Engineer: A phenylalanine at the end of a helix stands out in this site on the flagellar protein FliT from Porticoccaceae. We have a 91-residue minibinder to set against it.

Target sequence: MNREQIESRERRLEQVIALSQEMLDSADRGQWDEFVSLEQRRRPDMLACFDLPVSATEAPRVRAHIEQLMALNERLTTVLQTAREESARQFRNLQKGRSAVHAYASAG

Starting binder: EEEEEEEEEEEEEEEEAEELYELIYLNFLKQNIKLVYLLYQISINKGGDPKKVQLKALKVIKEYEKKIDKLEKLLEEEEEEVEEEEEEEEE

Predicted complex (target, then binder):
């Protein structure tokens, strides 16, 4: 793994962390359309972060980022579970037509 | 007026939103497993005891796997309920 690939993963991790924080903010405001849009943007960068093993050279540079992202993703998971259990109605505004589920599932 | 039609549309929209929630939530659980794997690699690279690091990672991963299994079962049950409701409406 070369230096350019290491720096690229660090930048992707920083971007994913920022998107994750924005998603938590949107969920706190009940803005679930924004939450889904942010996740659709975040997901490709998340997958790219998982593409290659973390090398010994890269590990000390990205450890804090990965720990922070893990904590954020656990928090996002909990917030979404709670929202699902408490209010299906909050997600009515996410539905633009009938294809949001297909678009998300297909993007994976 | 025709509140029954509006109620039906709202119910369908709520079901689609719930399905989207479940798919995103399932994806988050899978992402969490991958993140644990990356942290495991970092711990090994830093010179941690591979046996202790592996045991800790497995405990956390099993916790997420249990949630994934429960959610996948719930999704299967919801698909069955929708099919039953469609049959009852046709009667």
């Amino acid at each position: 793994m070369n230096r350019e690939q290491i720096e690229s993963r660090e930048r992707r991790l920083e971007q994913v962390i920022a998107l994750s924080q924005e998603m938590l903010d949107s969920a706190d405001r009940g803005q679930w359309d924004e939450f889904v849009s942010l996740e659709q943007r975040r997901r490709p960068d998340m997958l790219a972060c998982f593409d290659l093993p973390v090398s010994a050279t890269e590990a000390p540079r990205v450890r804090a980022h990965i720990e922070q992202l893990m904590a954020l993703n656990e928090r996002l998971t909990t917030v979404l579970q709670t929202a699902r259990e408490e209010s299906a109605r909050q997600f009515r505004n996410l539905q633009k037509g009938r294809s949001a589920v297909h678009a998300y599932a297909s993007a994976g | 007026e025709e509140e029954e039609e509006e109620e039906e549309e709202e119910e369908e929209e709520e079901e689609e939103a719930e399905e989207l929630y479940e798919l995103i939530y399932l994806n988050f659980l899978k992402q969490n497993i991958k993140l644990v794997y990356l942290l495991y690699q970092i711990s090994i690279n830093k010179g941690g005891d591979p046996k202790k690091v592996q045991l800790k990672a497995l405990k956390v991963i099993k916790e997420y796997e249990k949630k994934i299994d429960k959610l996948e079962k719930l999704l299967e049950e919801e698909e069955e309920e929708v099919e039953e409701e469609e049959e009852e409406e046709e009667e």

How does it sit?

Analyst: Every structure and binding effect here is computed by prediction, with nothing measured. The binder's first helix runs along the target's helices, with its Leu35 and Leu38 against that phenylalanine, Phe50, and its Phe28 among target Phe35, Leu76 and Leu80.

Engineer: The first round combines E19F and F28Y. What happens?

Analyst: Predicted binding is sharply reduced. Binder Glu19 had no stable contact, while Phe28 was well embedded. The mutant cannot be placed reliably, so neither mutation can be singled out. The starting sequence remains the working design.

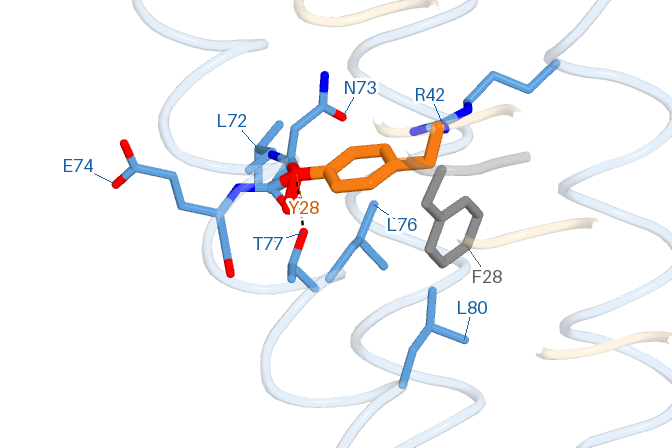
F28Y near target Asn73, Leu76 and Leu80, with the old side chain gray, the new one orange and target residues blue. In every panel, a dashed line is a polar contact in that particular model; only those that persist from model to model count as bonds in the text.

Engineer: What about L29Q?

Analyst: The modelled interaction gets weaker. Leu29 rested against target Thr77, which glutamine only grazes. Losing that nonpolar cover probably matters, and leucine stays.

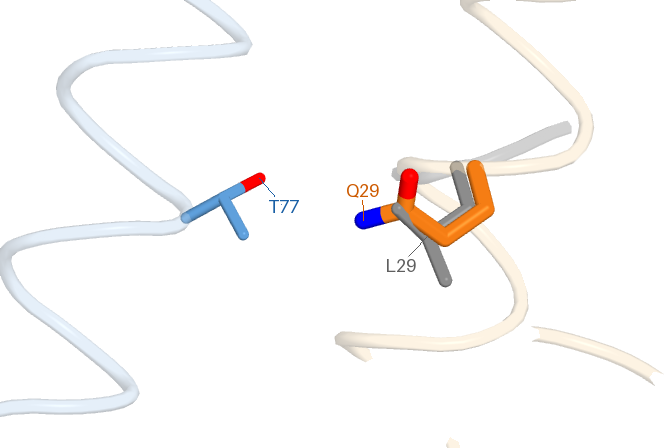
L29Q beside target Thr77.

Engineer: And E22L with Y25I?

Analyst: Predicted binding is improved, and both mutations enter the working design. Leu22 lies along target Arg84 without glutamate's salt bridge, but binder Glu18 now supplies one. Ile25 keeps tyrosine's contact with target Leu80 and Gln81, giving up Thr77 and the hydrogen bond to Gln81. Compact nonpolar groups may suit this stretch, though the credit cannot be divided.

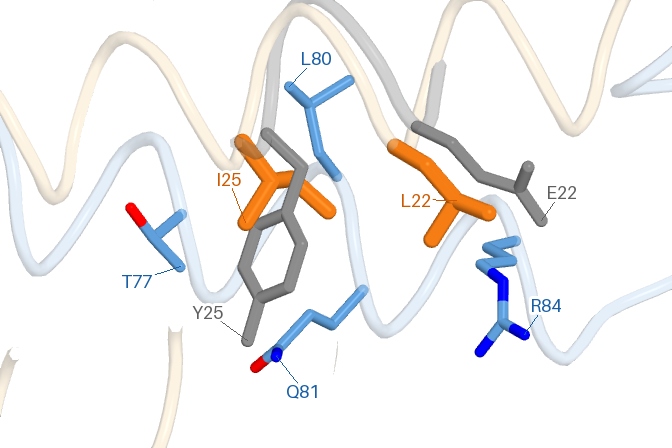
Y25I and E22L by target Leu80, Gln81 and Arg84.

Engineer: How do E14Q and E18Y fare?

Analyst: They leave predicted binding about the same. Gln14 brushes target Phe91, where glutamate made no lasting contact. Tyr18 trades the Arg84 salt bridge for a hydrogen bond and reaches target Ala88, apparently an even exchange. Neither is kept.

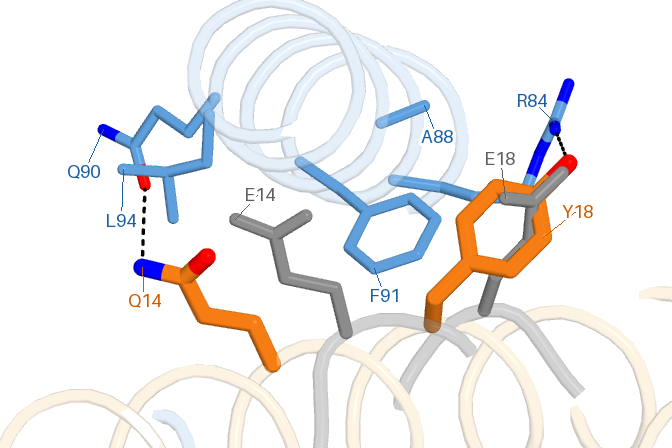
E18Y and E14Q near target Arg84, Ala88 and Phe91.

Engineer: What does F28Y do alone?

Analyst: Predicted binding is essentially unchanged. The hydroxyl hydrogen-bonds to target Glu39, and the ring keeps Leu76 and Leu80 but loses Met23 and Phe35. Phenylalanine stays. The first round's setback may therefore reflect E19F, the combination or the earlier background.

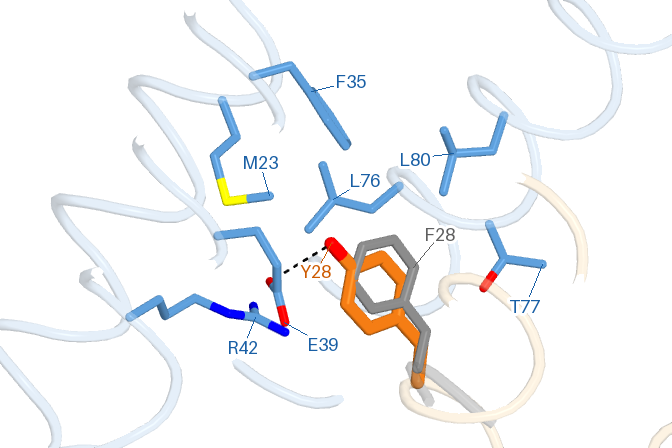
F28Y among target Met23, Phe35, Glu39 and Leu76.

Engineer: And A17L?

Analyst: The modelled interaction holds about steady. Alanine had no regular partner, and leucine just skims target Ser87, probably burying too little surface to matter. It is dropped.

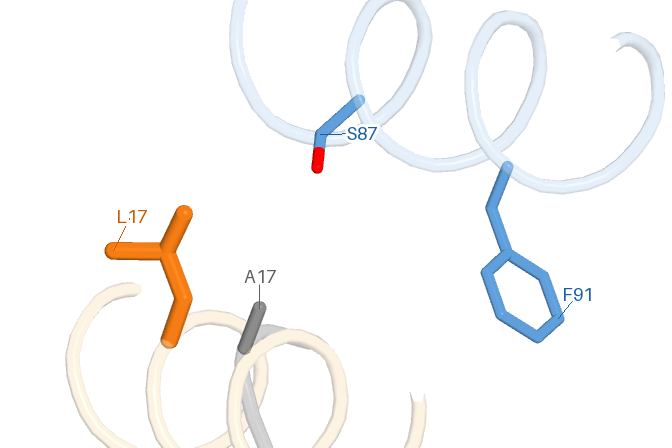
A17L near target Ser87 and Phe91.

Engineer: What comes of E14F?

Analyst: The modelled interaction gets stronger. Where glutamate had no settled contact, the ring lies against target Ser87, Ala88 and Phe91. The two small residues plausibly leave room for it to reach an aromatic partner. Binder Glu6 also gains a salt bridge to target Arg98. Phe14 joins the working design.

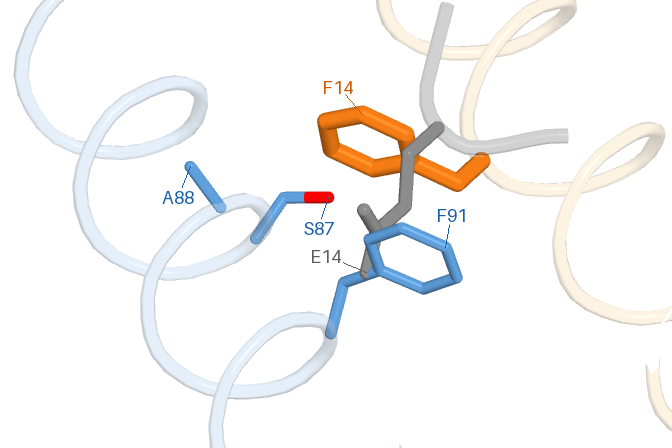
E14F beside target Ser87, Ala88 and Phe91.

Engineer: Does E7I change anything?

Analyst: Predicted binding hardly moves. Isoleucine leans on target Arg98, which Glu7 scarcely reached, but the salt bridge from binder Glu6 disappears. Those effects may cancel, and Glu7 remains.

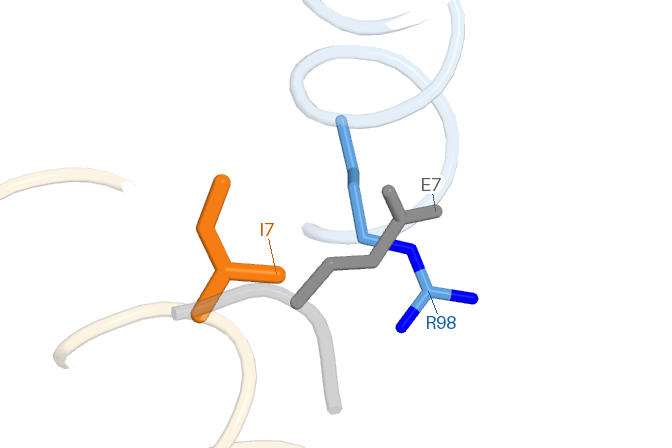
E7I beside target Arg98.

Engineer: What about F28L with Y64V?

Analyst: Predicted binding is reduced, so both are discarded. Phe28 spanned a pocket including target Met23, Phe35, Leu76 and Leu80; leucine retains only Leu76. On the binder's second helix, Val64 loses tyrosine's contact with target Met70 and its hydrogen bond to Glu74. Either shortened side chain could be responsible.

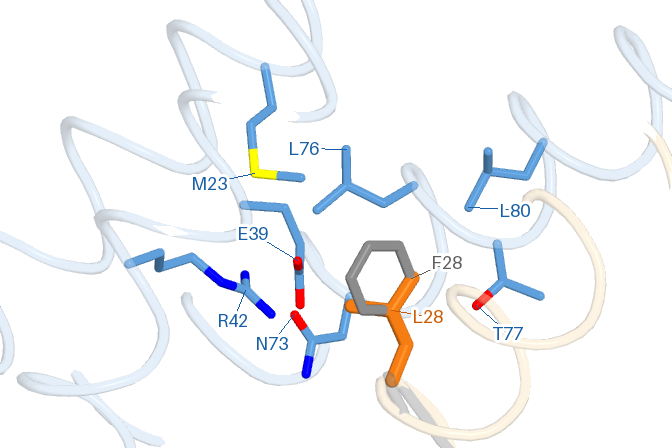
F28L among target Met23, Leu76 and Leu80.

Engineer: And F14L with Q31I?

Analyst: This pair makes the modelled interaction weaker and is set aside. Leu14 keeps target Phe91 but loses Ser87 and Ala88. Ile31 meets target Met46 and Phe50, yet cannot make glutamine's hydrogen bonds to Arg42 and Asn73. A nonpolar group may suit those polar neighbours poorly, though the loss at binder position 14 could also explain it.

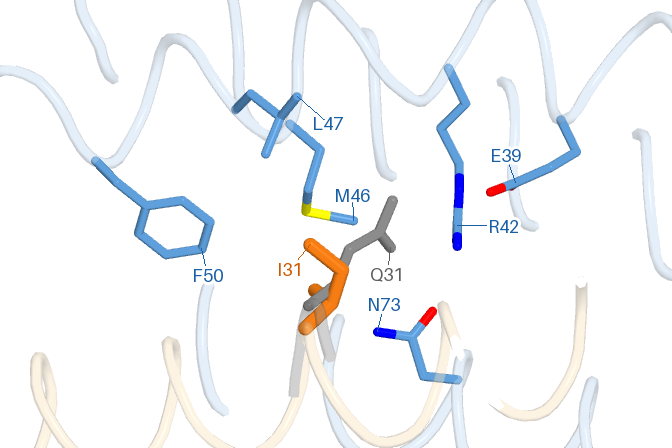
Q31I near target Arg42, Met46, Phe50 and Asn73.

Engineer: Where do E11D and K34Y lead?

Analyst: To much the same predicted binding. Asp11 stays against target Phe91 and pairs with Arg98, while binder Glu6 loses that pairing. Tyr34 covers target Phe50 as lysine did. The contacts seem mostly exchanged, and neither mutation carries forward.

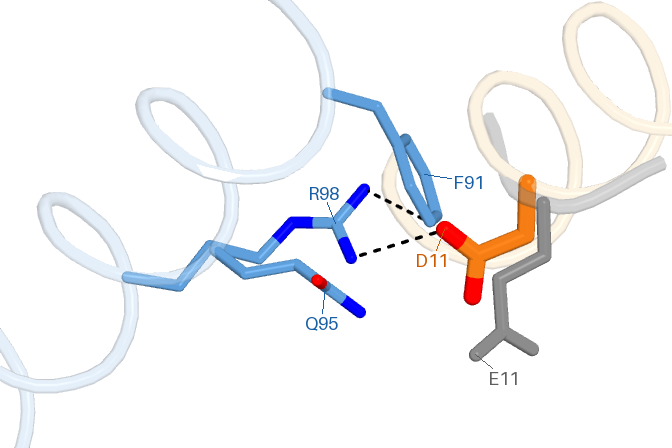
E11D near target Phe91 and Arg98.

Engineer: How about Q31E and L39F?

Analyst: Predicted binding is practically unchanged. Glu31 turns the hydrogen bond with target Arg42 into a salt bridge and keeps Met46 and Asn73. Phe39 meets target Arg63, Ile66 and Glu67, just as leucine did. The added charge brings no evident gain in this pairing, so the working design stands.

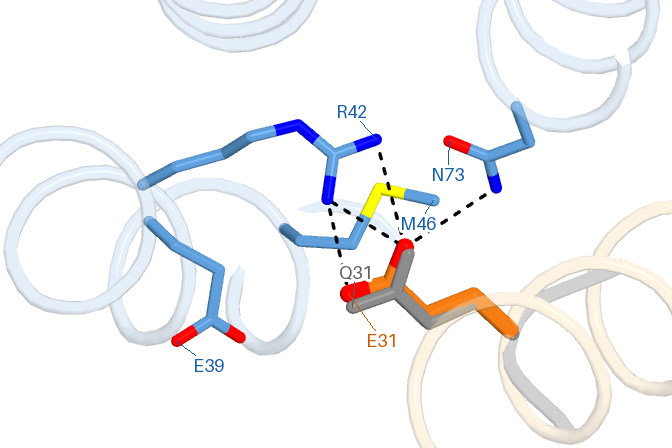
Q31E by target Arg42, Met46 and Asn73.

Engineer: And E11Q with L38F?

Analyst: There is no clear shift in the modelled interaction. Gln11 keeps glutamate's contact with target Phe91. Phe38 adds target Val54 to leucine's Phe50 and Ile66, but binder Lys34 loses Phe50. The larger ring seems tolerated without net benefit. Neither is adopted.

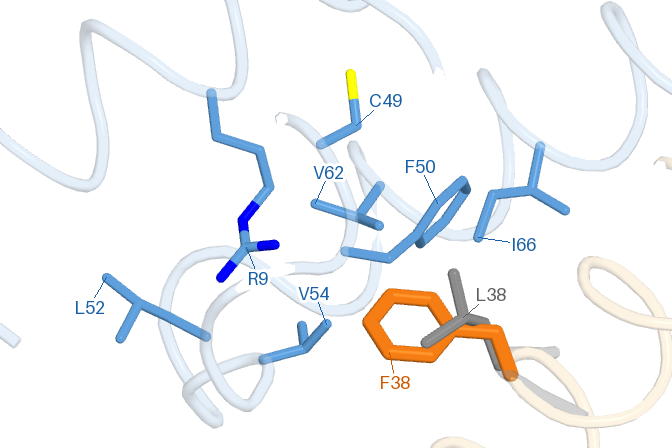
L38F among target Phe50, Val54 and Ile66.

Engineer: What happens with F14E and L35I?

Analyst: The modelled interaction gets weaker. Glu14 abandons the ring's patch around target Phe91, while Ile35 keeps leucine's partners, target Phe50, Ile66, Leu69 and Met70. Since E14F helped alone, its reversal is the likelier cause. Phe14 and Leu35 stay.

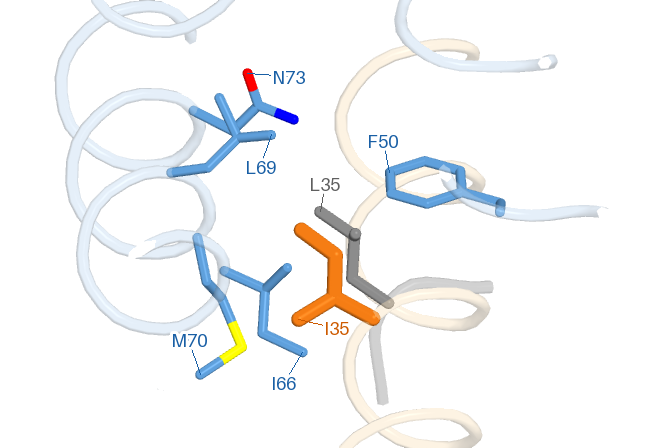
L35I among target Phe50, Ile66, Leu69 and Met70.

Engineer: And E11M with L22D?

Analyst: Predicted binding is reduced, and the pair is left behind. Met11 touches target Phe91 as glutamate did. Asp22 keeps leucine's contact with target Arg84 and adds a salt bridge, while binder Phe28 loses target Asn73. These contacts don't readily explain the decline, though position 22 may prefer a nonpolar group.

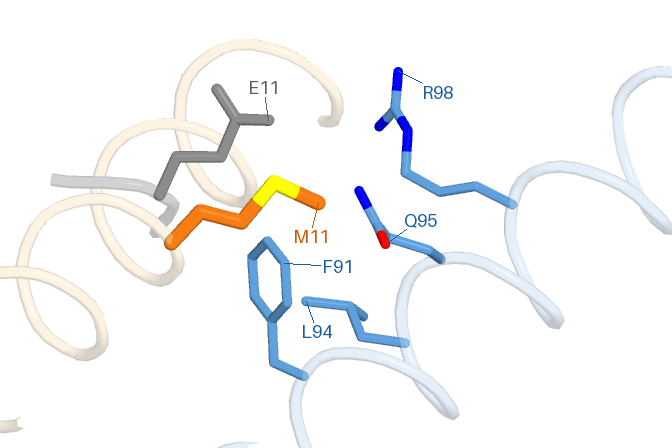
E11M near target Phe91 and Arg98.

Engineer: What does N27S do?

Analyst: It leaves predicted binding roughly level. The shorter serine loses asparagine's hydrogen bond to target Glu39 and only brushes that residue and Arg43, suggesting the bond contributes little. Asn27 is retained.

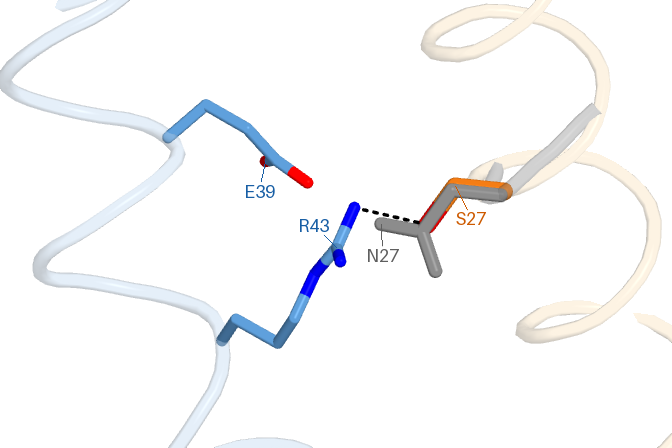
N27S near target Glu39 and Arg43.

Engineer: And Q31D with V36T?

Analyst: Predicted binding is improved, and both mutations are kept. Asp31 gives up glutamine's hydrogen bond to target Asn73, stays against Met46 and forms salt bridges with Arg42 and Arg43. Binder Thr36 has only slight contact with target Met70, where valine sat snugly. Reaching Arg43, which Glu31 did not, may explain the gain, but neither mutation is tested alone.

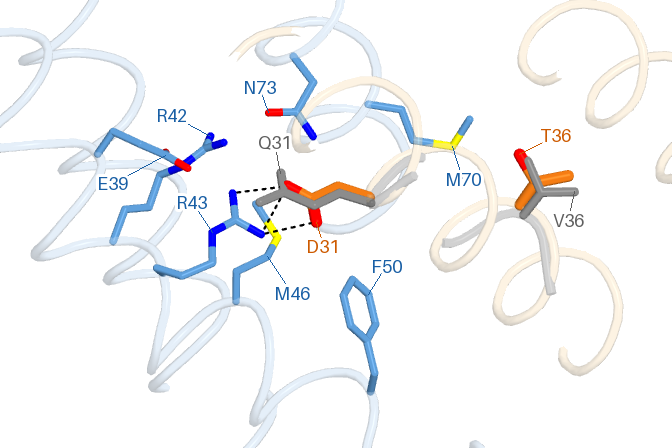
Q31D and V36T near target Arg42, Arg43, Met46 and Met70.

Engineer: Which design comes out best overall?

Analyst: This one, carrying E14F, E22L, Y25I, Q31D and V36T. Its predicted binding is greatly improved over the start, and its modelled interface is confident.

Final binder: EEEEEEEEEEEEEFEEAEELYLLIILNFLKDNIKLTYLLYQISINKGGDPKKVQLKALKVIKEYEKKIDKLEKLLEEEEEEVEEEEEEEEE

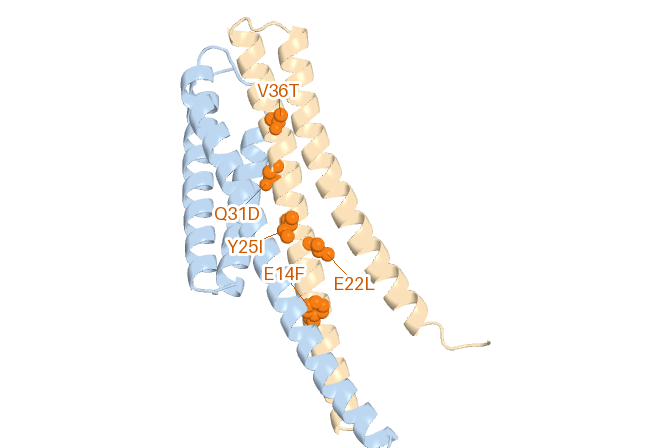
The final complex, target pale blue and binder pale orange, with side chains that differ from the start as orange spheres.

Engineer: So what does this target want?

Analyst: The predictions favor a long helix with a mostly nonpolar face. It carries aromatic rings at binder position 14, against target Phe91, and at 28, by target Phe35 and Leu76. Binder Leu35, Leu38, Leu39 and Ile42 cover the target surface around Phe50, Val54 and Ile66, while Leu22 and Ile25 lie by target Arg84 and Leu80.

Polar groups complete the fit: binder Asp31 with target Arg42 and Arg43, Glu18 with target Arg84, and Tyr64 with target Glu74. Binder Gln41 and Asn45 hydrogen-bond to the backbone of target Val54.

The predictions argue against glutamine at binder position 29 and losing the ring at 14. With less certainty, because they come in pairs, they also disfavor shrinking 28 or 64, isoleucine at 31, aspartate at 22 and phenylalanine at 19. An extra salt bridge or a bigger side chain does not by itself promise stronger predicted binding.